The starting design was an antibody Fv modelled against an Sm domain-containing protein from unclassified Theionarchaea. It sat with its CDR-H3 loop along a target strand, flanked by CDR-H2 and the VL loops. All structures and changes in binding described here were computed, and none was checked by experiment.

Target: MSRLTIAKLQEYTEHHISVLVEGGEVFTGKLKEFDDNVLVLDDIVDSRGNKGKELLVSFSNVLWVVLED

Starting design: VH: QVQLVQSGGEVKKPGASVKVSCKASGYNFDDSIISWVRQAPGQGLEWMGWIIPEKGAANYEQKFQGRVTMTTDTSTGTAYMELRSLTSDDTAVYYCARTEYSFFITSMKFAMDVWGQGTTVTVSS VL: DIQLTQSPDSLAVSLGERATINCKSSQSLFFPVLKKDLLAWYQQKPGQPPKLLIYWASTRESGVPDRFSGSGSGTDFTLTISSLQAEDVAVYYCQQSDGATSTFGGGTKVDIK

Numbering is sequential along each chain; binder residues are marked VH or VL, and unmarked residues are the target's. VH Phe103 and Phe104 lay between the strand around Val65 and the helix bearing Thr5, Lys8 and Leu9. VH Phe103 and Ile105 made backbone hydrogen bonds with Val65, while VH Tyr101, Ile105 and Phe110 gathered around Trp64. Each round edited the parent, the best design so far.

With VH F103Y + VH F104E + VL G99A, the binder was predicted to hold the target less firmly. No reliable pose emerged. Both phenylalanines had occupied largely nonpolar surface, where a hydroxyl or a charge could be costly to bury, though no single edit can be blamed.

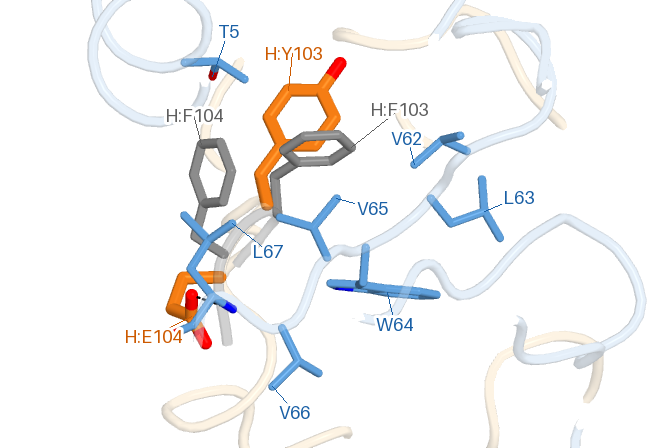
VH F103Y + VH F104E near Thr5 and Val62 through Leu67, with old side chains gray, new ones orange and target residues blue, as in all close-ups. Each close-up shows one of several predicted models, with close polar atoms joined by dashes; the discussion ignores those that don't recur across predictions.

Carrying VH S102I + VH F104L, the binder was greatly improved in predicted binding and became the parent. VH Leu104 kept the helix and Val65 contacts but lost Leu67, and VH Ile102 only grazed Trp64, as serine had. The pose shifted, bringing VH Trp50 onto Leu20 and Leu63. That repacking may explain the gain, which neither edit can claim alone.

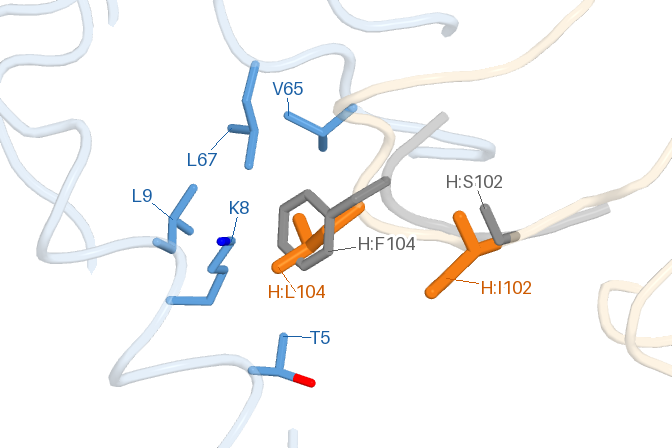
VH S102I + VH F104L, with Thr5, Lys8, Leu9, Val65 and Leu67.

Grafting VH F103S + VH I105S onto the parent left its modelled grip about the same, so the parent stayed. The serines gave up side-chain packing, including on Trp64, but preserved the backbone bonds to Val65 and Leu67. Those bonds, with new contacts such as VH Met108 on Trp64, perhaps compensated.

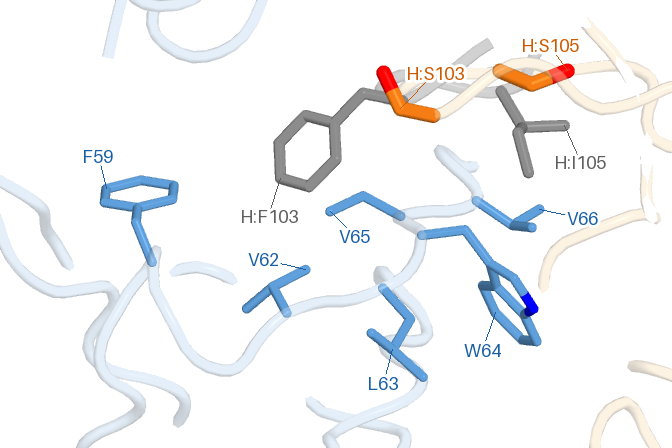
VH F103S + VH I105S beside Phe59 and Val62 through Val66.

Swapped into the parent, VH I52L + VH T106I impaired predicted binding. VH Leu52 still touched Leu63 and VH Ile106 still touched Leu67, so the contacts do not explain the loss.

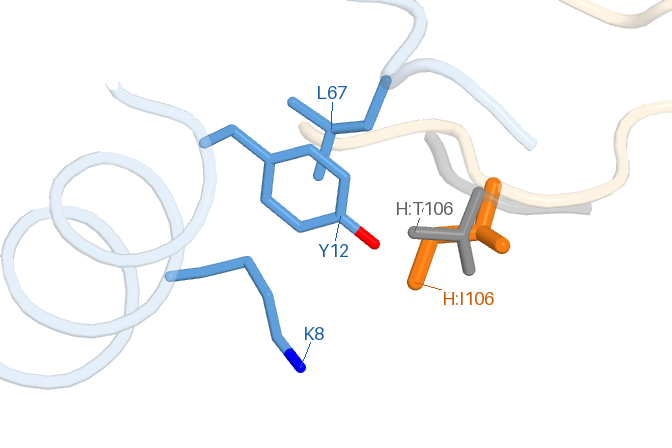
VH T106I, with Lys8, Tyr12 and Leu67.

Binding was computed for VH I102T + VL F31Y, which hurt it badly. The model found no convincing pose. VL Phe31 had rested on Ser18 and Val66, whereas VH Ile102 had hardly met the target. Both edits added polarity, and their effects cannot be separated.

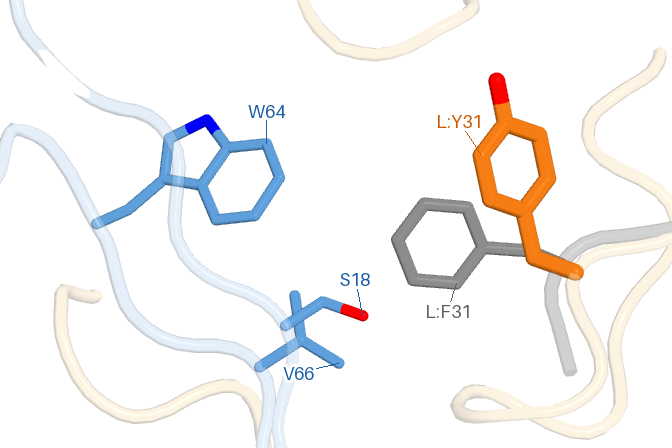
VL F31Y overlaid on the parent's pose, near Ser18, Trp64 and Val66.

Following VH T106W + VL G99M + VL A100M, predicted binding was reduced. The methionines reached Leu20, Trp64, Gly24 and Leu63, and VH Trp106 met Lys8 instead of Leu67. However, the pose moved and VH Trp50 lost Leu20 and Leu63. The added bulk seems to have displaced existing packing.

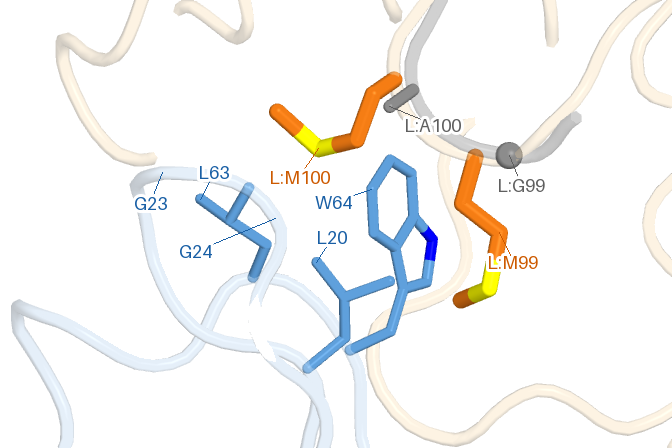
VL G99M + VL A100M, with the parent overlaid on the new pose, near Leu20, Gly23, Gly24, Leu63 and Trp64.

With VH I102D alone, the binder was expected to hold the target less firmly. Aspartate, like isoleucine, merely brushed Trp64. Contacts were even gained elsewhere, including VH Phe103 on Thr5, leaving the decline unexplained.

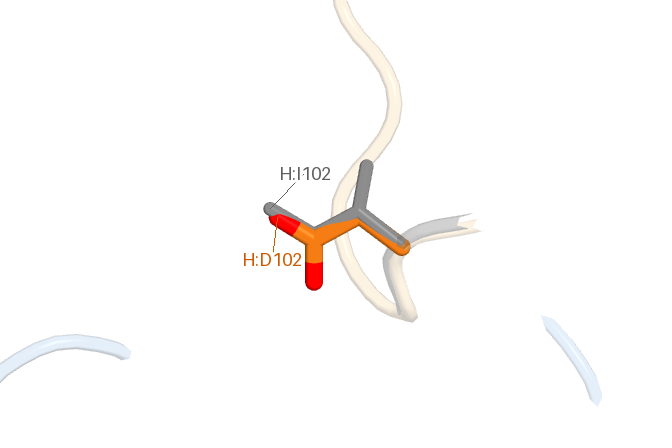
VH I102D, with no target residue near enough to draw.

Carrying VH L104P + VL F31Y + VL L34P, the binder was severely impaired in predicted binding. It had no dependable pose. VH Leu104 had packed against the helix, and both VL residues against Val66. Proline restricts the backbone and removes its amide hydrogen, so either loop may have been distorted.

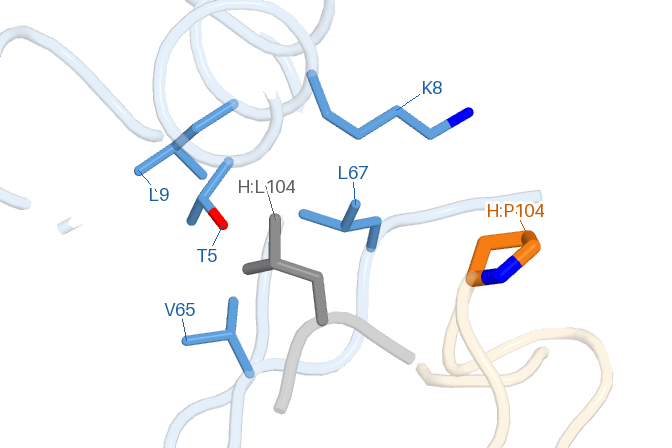
VH L104P overlaid on the parent's pose, with Thr5, Lys8, Leu9, Val65 and Leu67.

Grafting VH I105Y + VL L34V + VL A100T onto the parent greatly loosened its modelled grip. VH Tyr105 still packed on Trp64 and Val66 but lost the backbone bond to Leu67. The shorter VL Val34 scarcely reached Val66, VL Thr100 remained peripheral, and VH Trp50 left Leu20. Together these suggest a poorer fit along the strand.

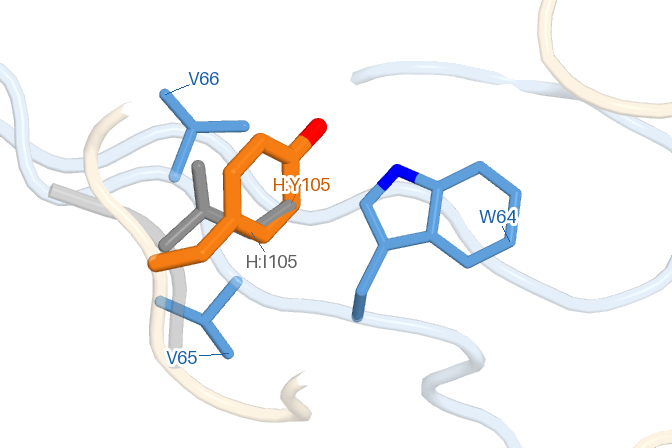
VH I105Y beside Trp64, Val65 and Val66.

Swapped into the parent, VH L104F + VH S107K + VH M108Q boosted predicted binding, and all were carried forward. The restored VH Phe104 regained Leu67 while keeping the helix contacts. Neither VH Lys107 nor Gln108 touched the target steadily. The ring's longer reach is a plausible contributor, but it was not tested separately.

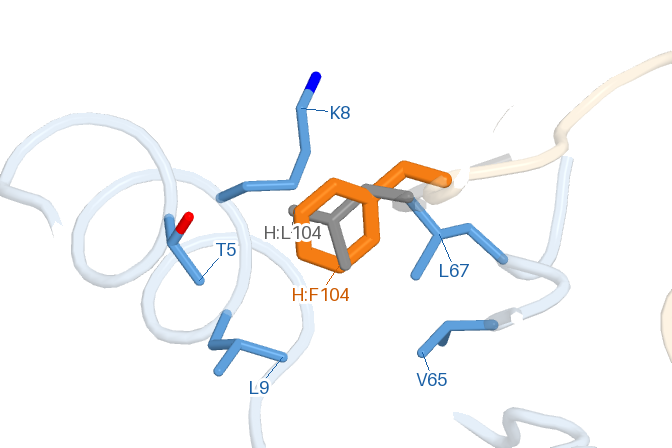
VH L104F, with Thr5, Lys8, Leu9, Val65 and Leu67.

Binding was computed again for VH I102D, which on this parent helped and was kept. The aspartate still only grazed Trp64, but the pose shifted. VH Ile33 and Ile52 packed on Trp64, VH Gln108 now hydrogen-bonded to it, and VH Lys55 bonded to the Phe59 backbone. In exchange, VH Trp50 left Leu20 and VH Ile105 lost its bond to Val65. Since the same edit had hurt earlier, its effect was probably indirect and dependent on the newly changed neighbours.

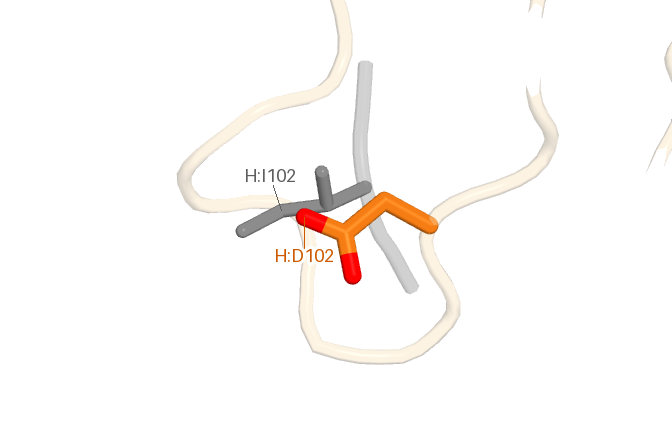
VH I102D, again with no target residue within drawing range.

Following VH I52P + VH K55L + VH F103Y, predicted binding was sharply reduced. No trustworthy pose remained. VH Ile52 had covered Leu63 and Trp64, and leucine could not replace the hydrogen bonds from the VH Lys55 side chain to the Phe59 and Val62 backbone. VH Tyr103 again accompanied a lost pose, though never as a lone edit.

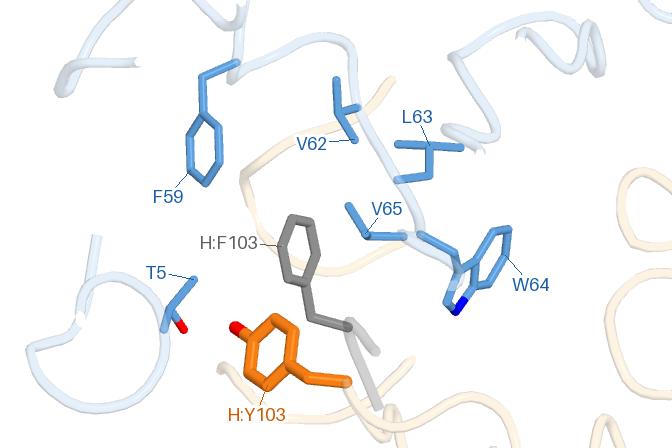
VH F103Y overlaid on the parent's pose, with Thr5, Phe59 and Val62 through Val65.

With VH F104Q, the binder was predicted to hold the target far less firmly. Glutamine kept Leu67 but lost Thr5, Lys8, Leu9 and Val65. This single edit gave the clearest evidence that the site favors a hydrophobic side chain spanning helix and strand.

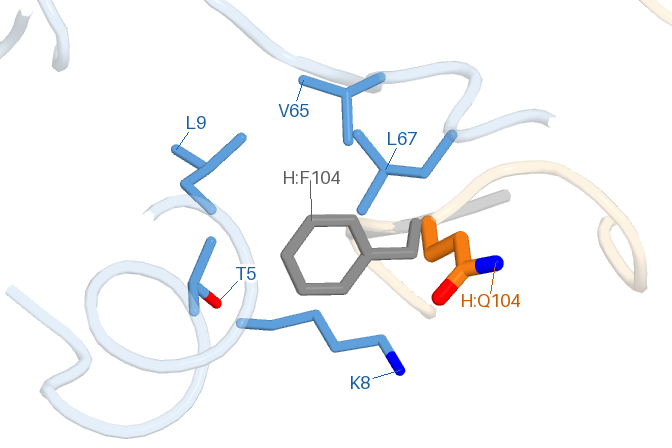
VH F104Q, with Thr5, Lys8, Leu9, Val65 and Leu67.

Carrying VH F103L + VH F104M, the binder was strongly impaired in predicted binding. VH Leu103 lost Leu63, and VH Met104 kept Val65 and Leu67 but left the helix. Leucine at VH 104 had reached that helix, so shape probably mattered as well as hydrophobicity.

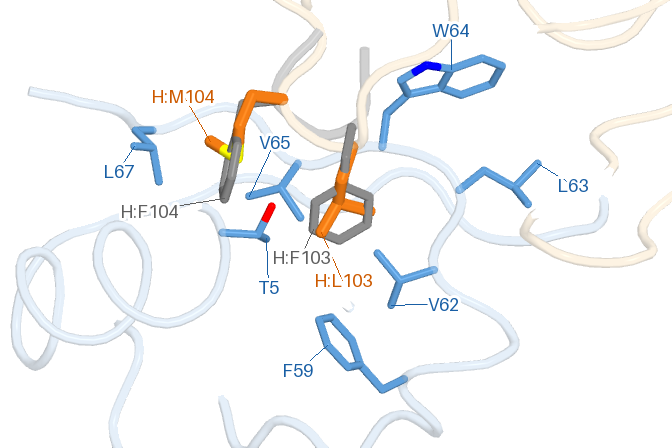
VH F103L + VH F104M among Thr5, Phe59, Val62 through Val65, and Leu67.

Grafting VH Q108F onto the parent greatly loosened its modelled grip. Glutamine had packed on Trp64 and hydrogen-bonded to it, whereas phenylalanine made no lasting contact. The pose shifted, taking VH Ile33 and Ile52 off Trp64, which suggests the glutamine had helped hold that arrangement.

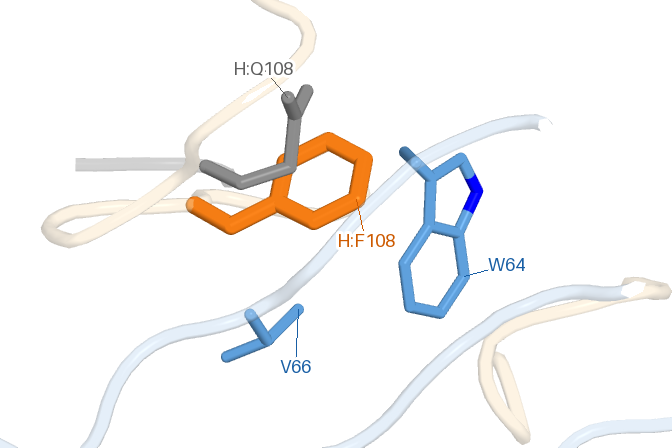
VH Q108F, with the parent overlaid on the new pose, near Trp64 and Val66.

Swapped into the parent, VH Y101F + VH D102W + VH Q108F severely impaired predicted binding. Without its hydroxyl, VH Phe101 lost the bond to the Leu63 backbone, and VH Trp102 barely reached Trp64. The pose changed much as with VH Q108F alone, so that edit might account for the loss.

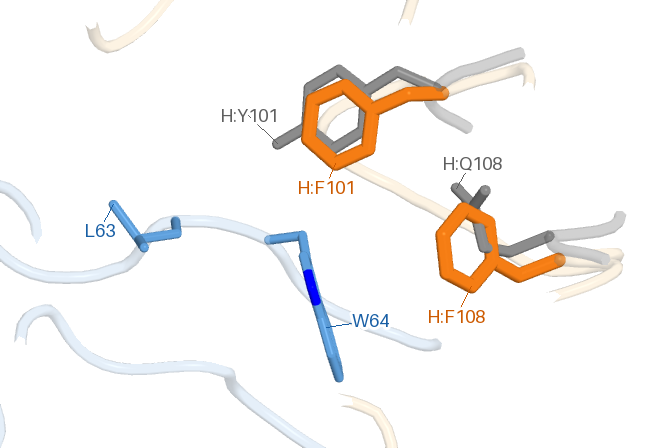
VH Y101F + VH Q108F, with the parent overlaid on the new pose, near Leu63 and Trp64.

The best design was therefore the parent from round eleven, which differed from the start by VH S102D + VH S107K + VH M108Q. It had a confidently modelled interface and far better predicted binding than the start.

Final design: VH: QVQLVQSGGEVKKPGASVKVSCKASGYNFDDSIISWVRQAPGQGLEWMGWIIPEKGAANYEQKFQGRVTMTTDTSTGTAYMELRSLTSDDTAVYYCARTEYDFFITKQKFAMDVWGQGTTVTVSS VL: DIQLTQSPDSLAVSLGERATINCKSSQSLFFPVLKKDLLAWYQQKPGQPPKLLIYWASTRESGVPDRFSGSGSGTDFTLTISSLQAEDVAVYYCQQSDGATSTFGGGTKVDIK

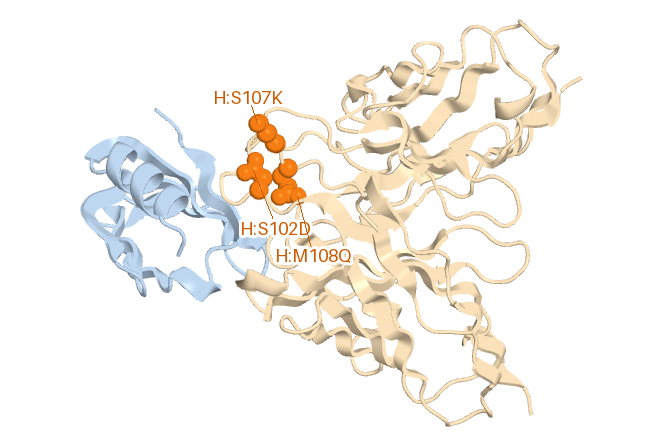
The final complex, with the target pale blue, the binder pale orange and side chains differing from the start as orange spheres.

For this target, the predictions favor a CDR-H3 that pairs with the backbone at Val65 and fills the space between strand and helix. VH 104 wants phenylalanine, with leucine workable on an earlier parent. VH Phe103 and Ile105 supply broad nonpolar packing, although a serine pair was tolerated once. Around Leu63 and Trp64, the favored arrangement combines packing from VH Ile33, Ile52 and Phe110 with hydrogen bonds from VH Tyr101 and Gln108, while VH Lys55 bonds to the nearby backbone. Aspartate at VH 102 is favored only alongside VH Phe104, Lys107 and Gln108, a set whose members were not tested separately.

The predictions argue most directly against glutamine at VH 104 and phenylalanine at VH 108. Combined edits also counsel caution with tyrosine at VH 103 or VL 31, prolines at contact positions, and extra bulk in CDR-L3.